# Fitting an antibody to a charged face of a Cro/CI regulator

A surface crowded with both acids and bases poses a chemical problem: any charge brought toward it may meet a partner or a rival, and must shed water to get close. Here that surface belonged to a Cro/CI family transcriptional regulator from Bacillaceae, and the binder was an antibody Fv. All structures and binding outcomes were computed by structure prediction rather than measured.

Target sequence: MDKKTVLLLNVEEHLKRMGWTQKELAKRLGKSKDYVSTLKRAKHINLEVAGKLMDVFDLNSLDELFLVAKVDDKNKEK

Starting Fv: VH: QVQLQESGPGLVKPSQTLSLTCTVSGYSITSGGNWNWIRQHPGKGLEWIGYISAMGFTDYNPSLKSRVTISRDTSKNQFSLKLSSVTAADTAVYYCARLRRGDAYWGQGTLVTVSS VL: DVVMTQSPLSLPVTLGQPASISCRSSQSLVDSNGRNYLEWFQQRPGQSPRLLIYGASNRYSGVPDRFSGSGSGTDFTLKISRVEAEDVGVYYCYQSYKLPRTFGQGTKLEIK

Computed backbone of the complex, before any changes:
Amino acid sequence: MDKKTVLLLNVEEHLKRMGWTQKELAKRLGKSKDYVSTLKRAKHINLEVAGKLMDVFDLNSLDELFLVAKVDDKNKEK
Amino acid sequence: QVQLQESGPGLVKPSQTLSLTCTVSGYSITSGGNWNWIRQHPGKGLEWIGYISAMGFTDYNPSLKSRVTISRDTSKNQFSLKLSSVTAADTAVYYCARLRRGDAYWGQGTLVTVSS
Amino acid sequence: DVVMTQSPLSLPVTLGQPASISCRSSQSLVDSNGRNYLEWFQQRPGQSPRLLIYGASNRYSGVPDRFSGSGSGTDFTLKISRVEAEDVGVYYCYQSYKLPRTFGQGTKLEIK
């Protein structure tokens, strides 16, 4: 069974450990609350925003923003 | 190379406000990072006071929150600590620091004594 | 608040012998990816703290390989394989998992 690597932006875990709401994160990023609410399902992320997230969450490596998952490849017919 | 240097009075009278400034060179405090104040009491360990972010947001230790203000002067690349209503219990070496997971830069520390 | 508890608080060691310092946290410091938010700092006499180990087990740049860290979650250990005279000082564990940031009480290492 073939598996593909998927990167998932893990903002919710960092919010939980910091004790912040999505509204609080939005303020610290200079973004709307709506923008932040979509981050956990984002397929694309602006590198400038990724850098800001690292700073806000006290992270020093980009991989600390993500979960890495292996999922079945469902698009084998295409 | 990021360098941090604390400055301010070494002696403060009880009930007054302790005021310290950290001058940062080699990196702009508005470009990134969280800019911390940490203190070390005589014969005791380290205590985190709080930080100010590159965007100007502050987080404080709840134990000190009612007496602490951290601010910045971005034109001088400085951030500052004010601790109000000091007592002898506030006598400590005060450090400024840039800390994040996997990296750390500390100032040299400055002793502040609270005494009549 | 996350309480960080070090043991021992005083550690006399014969030059050239190993040393071991324990740090326990009142709550888990590991995330869902297995990353620990636990650092070890060394403070030599009259100096500012310096970073030795981050993420529980990673040596910071320029730190000699006689220093190693282990553990995960709530139970962590710093080891020095062969203590040298320059290792005298106070060692602190530190958590960056939650606010407020907290330190252990410190372990004073001395040559006996």

The prefixes H: and L: mark the antibody's heavy and light chains, and unprefixed residues are the target's. Numbering is sequential along each chain, not by an antibody scheme.

The site combined acidic E13, D55, D58, D63 and E64 with basic R17, K27 and R28. Each mutant was built on and compared with the current lead, initially the starting Fv.

## 1. L:R35G

The L:R35G variant brought no predicted gain or loss. In CDR-L1, the arginine had formed a salt bridge with D63, hydrogen-bonded to its backbone and rested against E64. Glycine kept none of this, suggesting that these interactions offered little net benefit.

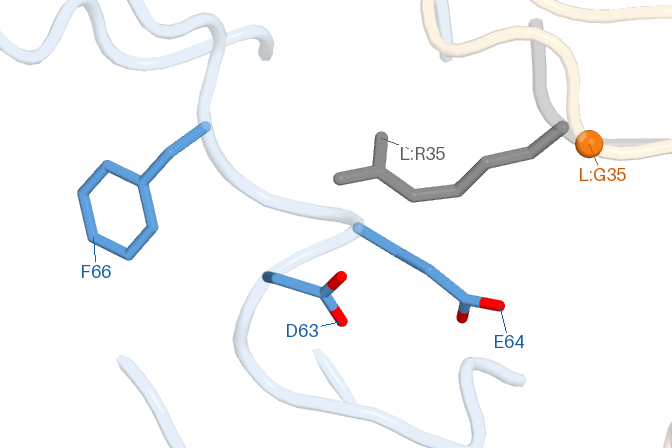
L:R35G near D63, E64 and F66, with the old side chain gray, the new one orange and target residues blue. Dashes in these pictures mark polar contacts in a single prediction; some don't hold up in repeat predictions, and the text doesn't count them.

## 2. H:M55F

The H:M55F mutant was classified as affinity-neutral in the model. In CDR-H2, methionine had grazed R28, whereas phenylalanine lay against K52. Meanwhile L:N33 lost its contacts with F66 and L67, perhaps offsetting any benefit.

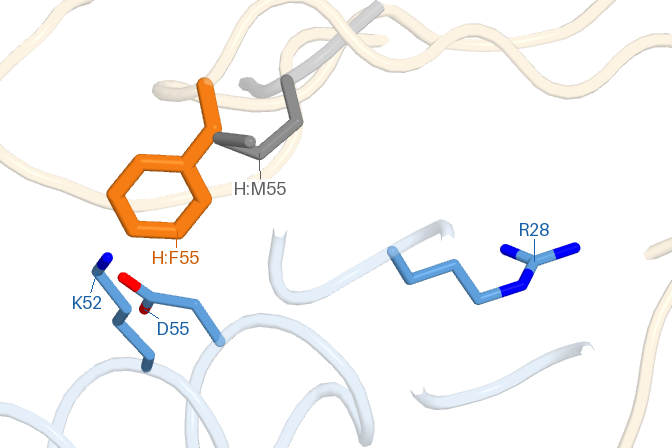
H:M55F with R28, K52 and D55.

## 3. H:G32N + H:F57I + H:R100K

The H:G32N + H:F57I + H:R100K change hurt predicted binding. H:N32 remained marginal to D55, and H:I57 still met K27 and R28. In CDR-H3, lysine preserved the D55 salt bridge but lost arginine's contacts with D58 and N60. Arginine's broad guanidinium group may have mattered, although no substitution was tested alone.

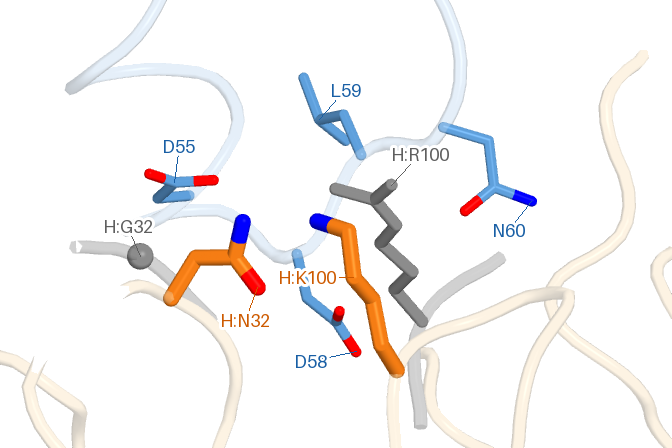
H:R100K and H:G32N with D55, D58, L59 and N60.

## 4. H:G102N + L:R35L

The H:G102N + L:R35L variant was predicted to bind better and became the current lead. Where the CDR-H3 glycine had only brushed N60, asparagine hydrogen-bonded to it. Leucine gave up the D63 salt bridge but stayed against E64, plausibly covering its methylene groups without burying a charge. The two contributions could not be separated.

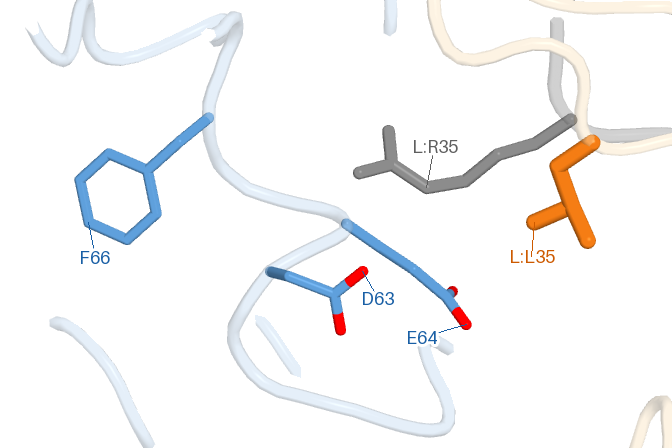
L:R35L with D63, E64 and F66.

## 5. H:R101Q + L:N33D + L:L35F

The H:R101Q + L:N33D + L:L35F mutant was predicted to be strongly affinity-reducing. Previously H:R101 had paired with E64, L:N33 had hydrogen-bonded to the F66 backbone, and L:L35 had touched E64. The mutant could not be placed reliably, so its contacts were unknown. Removing a cation and adding an anion near an acidic patch was one plausible cause.

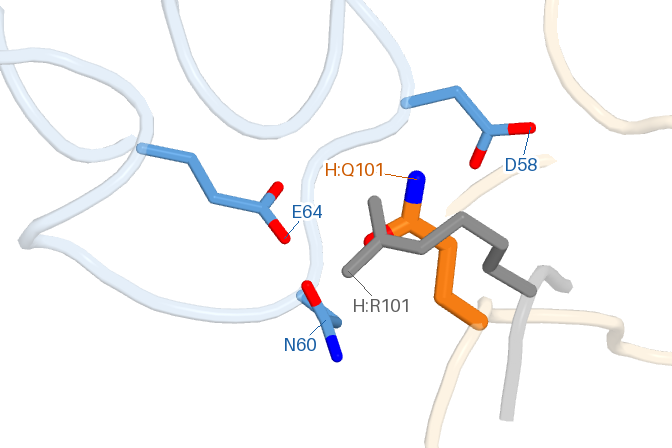
H:R101Q with D58, N60 and E64.

## 6. H:D59E

The H:D59E change hurt modelled binding. Both acids formed a salt bridge from CDR-H2 to R28, so the contacts did not explain the decline. Glutamate's extra methylene may have fitted the spacing less well.

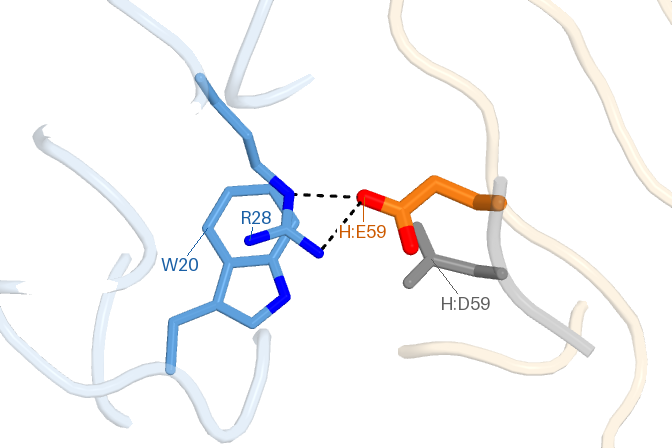
H:D59E with W20 and R28.

## 7. H:R101H + L:N33Y + L:R101Y

The H:R101H + L:N33Y + L:R101Y variant was predicted to bind far worse. Histidine kept contact with N60 but lost the E64 salt bridge. L:Y33 extended the backbone hydrogen bonding from F66 to L67 and V68, while L:Y101 removed a positive charge near R17 and skimmed M18. These apparent gains did not rescue the mutant. Like mutant 5, it replaced both H:R101 and L:N33, casting suspicion on those substitutions without isolating either.

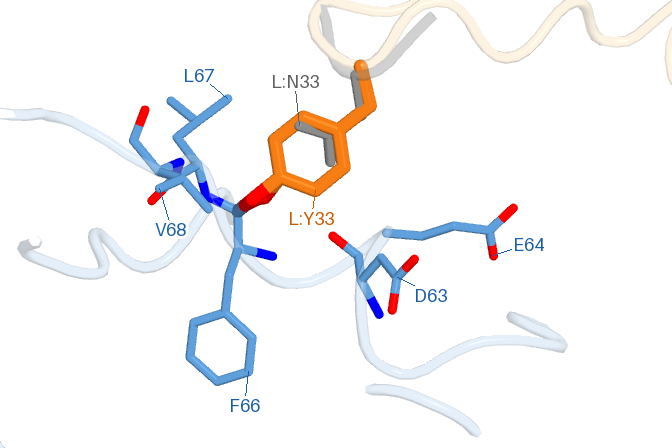
L:N33Y with D63, E64, F66, L67 and V68.

## 8. L:D31T

The L:D31T mutant was classified as affinity-enhancing by prediction and became the current lead. The CDR-L1 aspartate had held a negative charge close to E13. Neutral threonine settled against that glutamate, probably relieving repulsion. Hydrogen bonds also appeared from L:N33 to the D63 backbone, L:Y37 to E64, and the L:S96 backbone to R17.

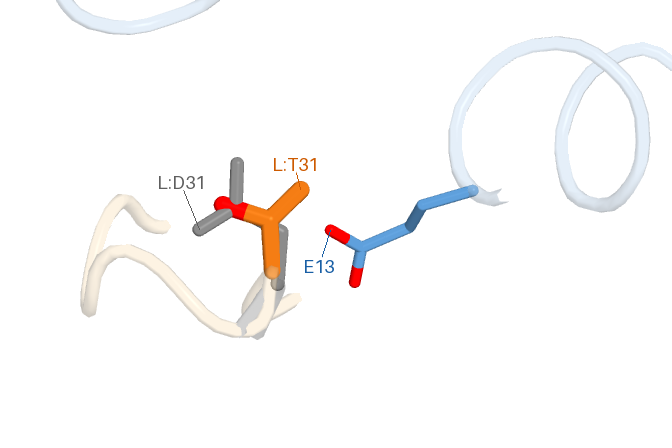
L:D31T beside E13.

## 9. H:D103E

The H:D103E change was neutral for predicted binding. This CDR-H3 aspartate had made no lasting target contact, and glutamate only just reached N60. The salt bridge between H:R101 and E64 disappeared without an evident net cost.

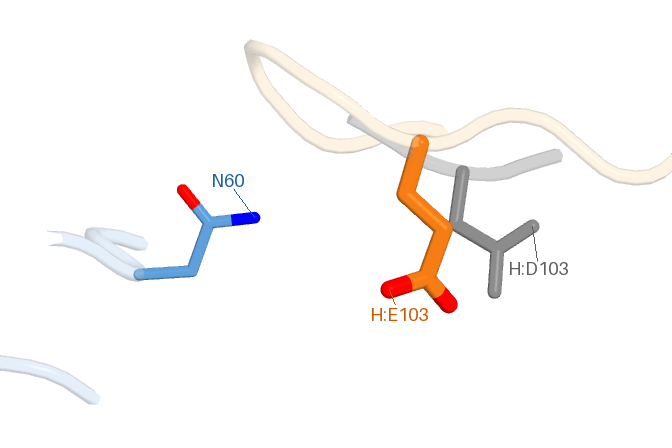
H:D103E near N60.

## 10. H:D103E + L:Y97F

The H:D103E + L:Y97F variant showed neither gain nor loss in the model. Glutamate again lay at the fringe of N60. In CDR-L3, phenylalanine retained tyrosine's contact with R17 and its backbone hydrogen bond to that residue, neither of which appeared to need the hydroxyl.

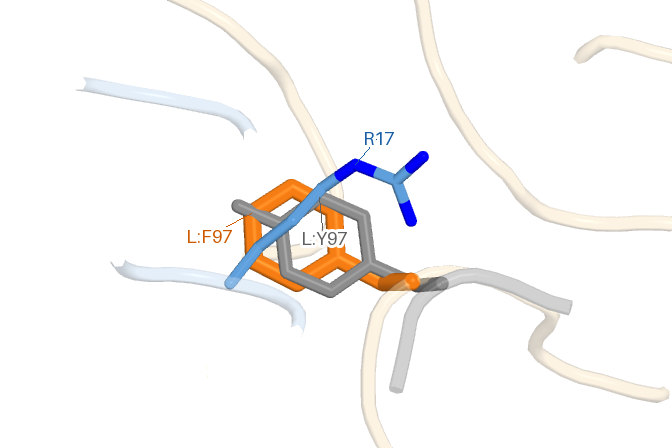
L:Y97F beside R17.

## 11. L:Y97F

Alone, the L:Y97F mutant was predicted to be affinity-neutral. Its R17 contacts survived, supporting the inference that the ring and main chain did the work.

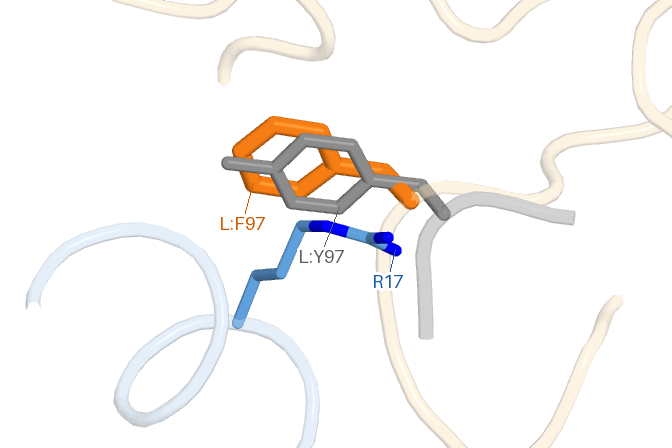
L:Y97F with R17.

## 12. H:W35S + H:A54S + H:N102G

The H:W35S + H:A54S + H:N102G change helped predicted binding, giving a new current lead. Neither residue at H:35 in CDR-H1 made a lasting target contact. H:S54 came lightly against D55, which alanine had not, and restoring H:G102 loosened that position's contact with N60.

Elsewhere, the H:N34 backbone gained a hydrogen bond to D58 and H:R100 moved against N60, while H:R101 lost its E64 salt bridge. Smaller side chains may have let the loops settle differently, but no single substitution could be credited. The asparagine from mutant 4 was dispensable in this background.

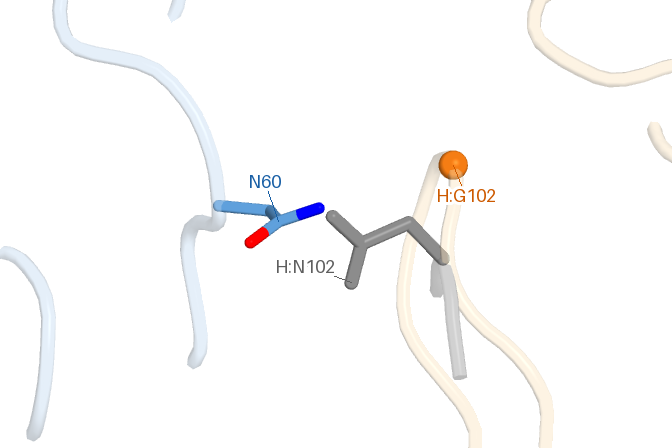
H:N102G near N60.

## 13. H:Y51R + H:S54F + L:S96E

The H:Y51R + H:S54F + L:S96E variant was expected to bind worse. H:Y51 had lightly touched M18, W20 and R28, whereas arginine set a positive charge beside R28. H:F54 pressed against D55 and V56, and L:E96 kept the backbone hydrogen bond to R17. Repulsion, or the accompanying loss of contacts between H:N34 and D58, could have explained the decline.

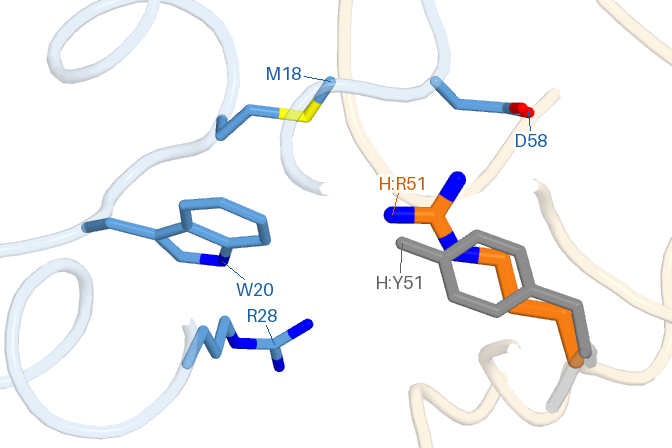
H:Y51R with M18, W20, R28 and D58.

## 14. H:D59W

The H:D59W mutant was classified as affinity-reducing in the model. Tryptophan abolished the R28 salt bridge and found no lasting contact in exchange. Together with H:D59E, this suggested that both charge and length mattered here.

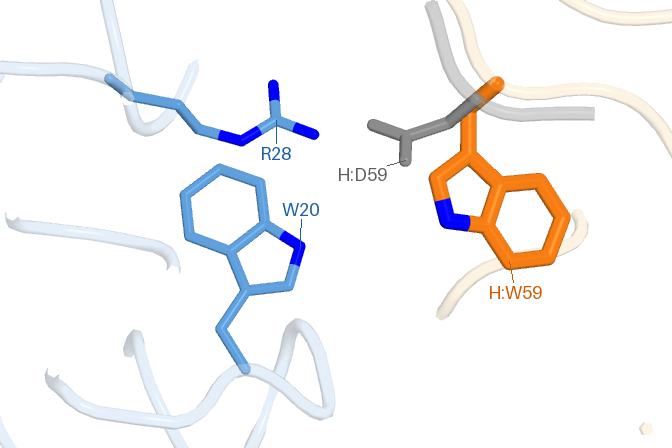
H:D59W with W20 and R28.

## 15. H:D103E + L:Y97F

On the current lead from mutant 12, the H:D103E + L:Y97F change was neutral for computed binding. Both acids at H:103 merely grazed N60, and phenylalanine preserved the R17 contacts.

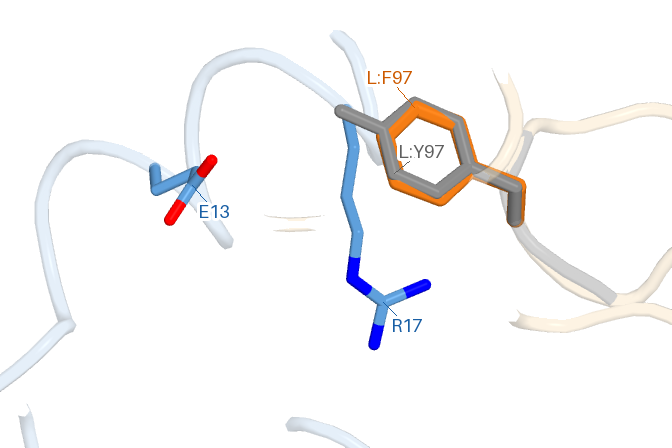
L:Y97F with E13 and R17.

## 16. H:F57Y

The H:F57Y variant gave no predicted gain or loss. The CDR-H2 ring still lay against K27 and R28, and its new hydroxyl hydrogen-bonded to the K27 backbone. That bond may only have replaced an equivalent one to water.

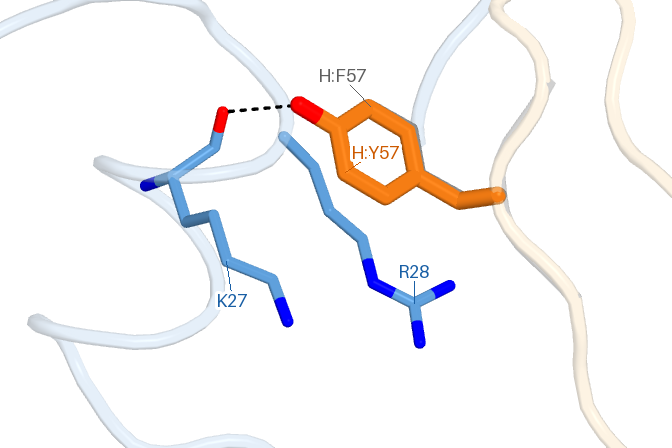
H:F57Y with K27 and R28.

## 17. H:M55K + L:Y97F

The H:M55K + L:Y97F mutant was predicted to be affinity-neutral. Methionine had made no persistent contact in this background, and lysine approached D55 without forming a salt bridge. Phenylalanine again engaged R17 as tyrosine had.

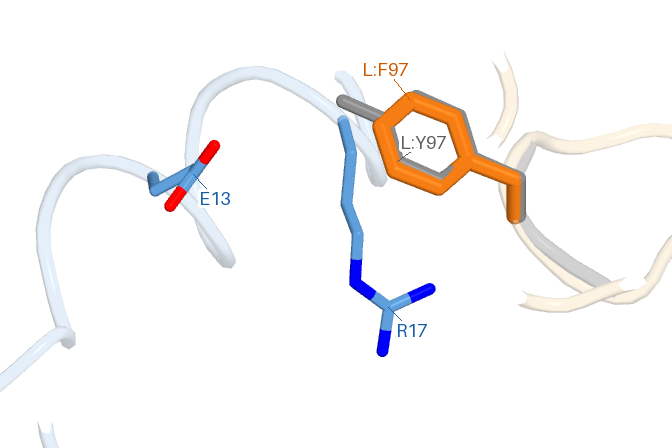
L:Y97F near E13 and R17.

## The resulting design

Mutant 12 was the best overall, with a confidently modelled interface and far better predicted binding than the starting Fv. It carried H:W35S + H:A54S + L:D31T + L:R35L, with H:102 back at its original glycine.

Final Fv: VH: QVQLQESGPGLVKPSQTLSLTCTVSGYSITSGGNSNWIRQHPGKGLEWIGYISSMGFTDYNPSLKSRVTISRDTSKNQFSLKLSSVTAADTAVYYCARLRRGDAYWGQGTLVTVSS VL: DVVMTQSPLSLPVTLGQPASISCRSSQSLVTSNGLNYLEWFQQRPGQSPRLLIYGASNRYSGVPDRFSGSGSGTDFTLKISRVEAEDVGVYYCYQSYKLPRTFGQGTKLEIK

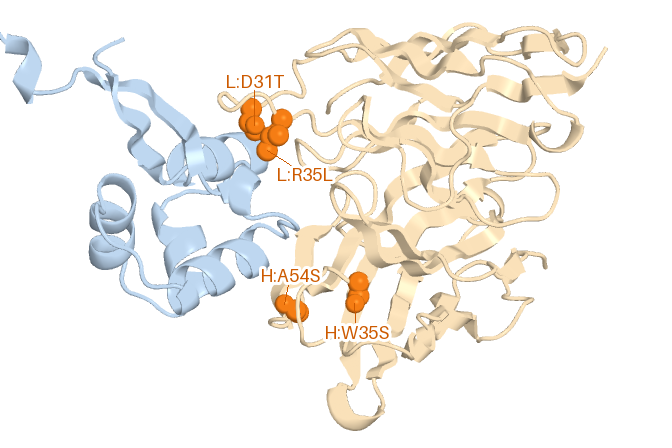
The final complex, with the target pale blue, the binder pale orange and side chains that differ from the start shown as orange spheres.

## What this target wants from a binder

On the heavy chain, the predictions favored a short acid at H:59 to pair with R28, beside a ring at H:57, phenylalanine or tyrosine, covering K27 and R28. Polar H:N34 and the arginines H:R100 and H:R101 held D58, N60 and E64, though the case for those arginines rested on combined substitutions.

On the light chain, the predictions favored neutral residues facing the acids: threonine at L:31 and serine at L:32 for E13, and asparagine, leucine and tyrosine at L:33, L:35 and L:37 for the stretch from D63 to L67. R17 was held by the backbones of L:96 and L:97 and by either aromatic ring tested at L:97, while L:L99 covered M18.

The models argued against an acid beside E13, lengthening or removing the acid at H:59, and, less certainly, placing a base beside R28 or replacing H:R101 and L:N33 together. Extra contacts at the margins did not by themselves improve predicted binding. The clearest single gain came from removing a like charge.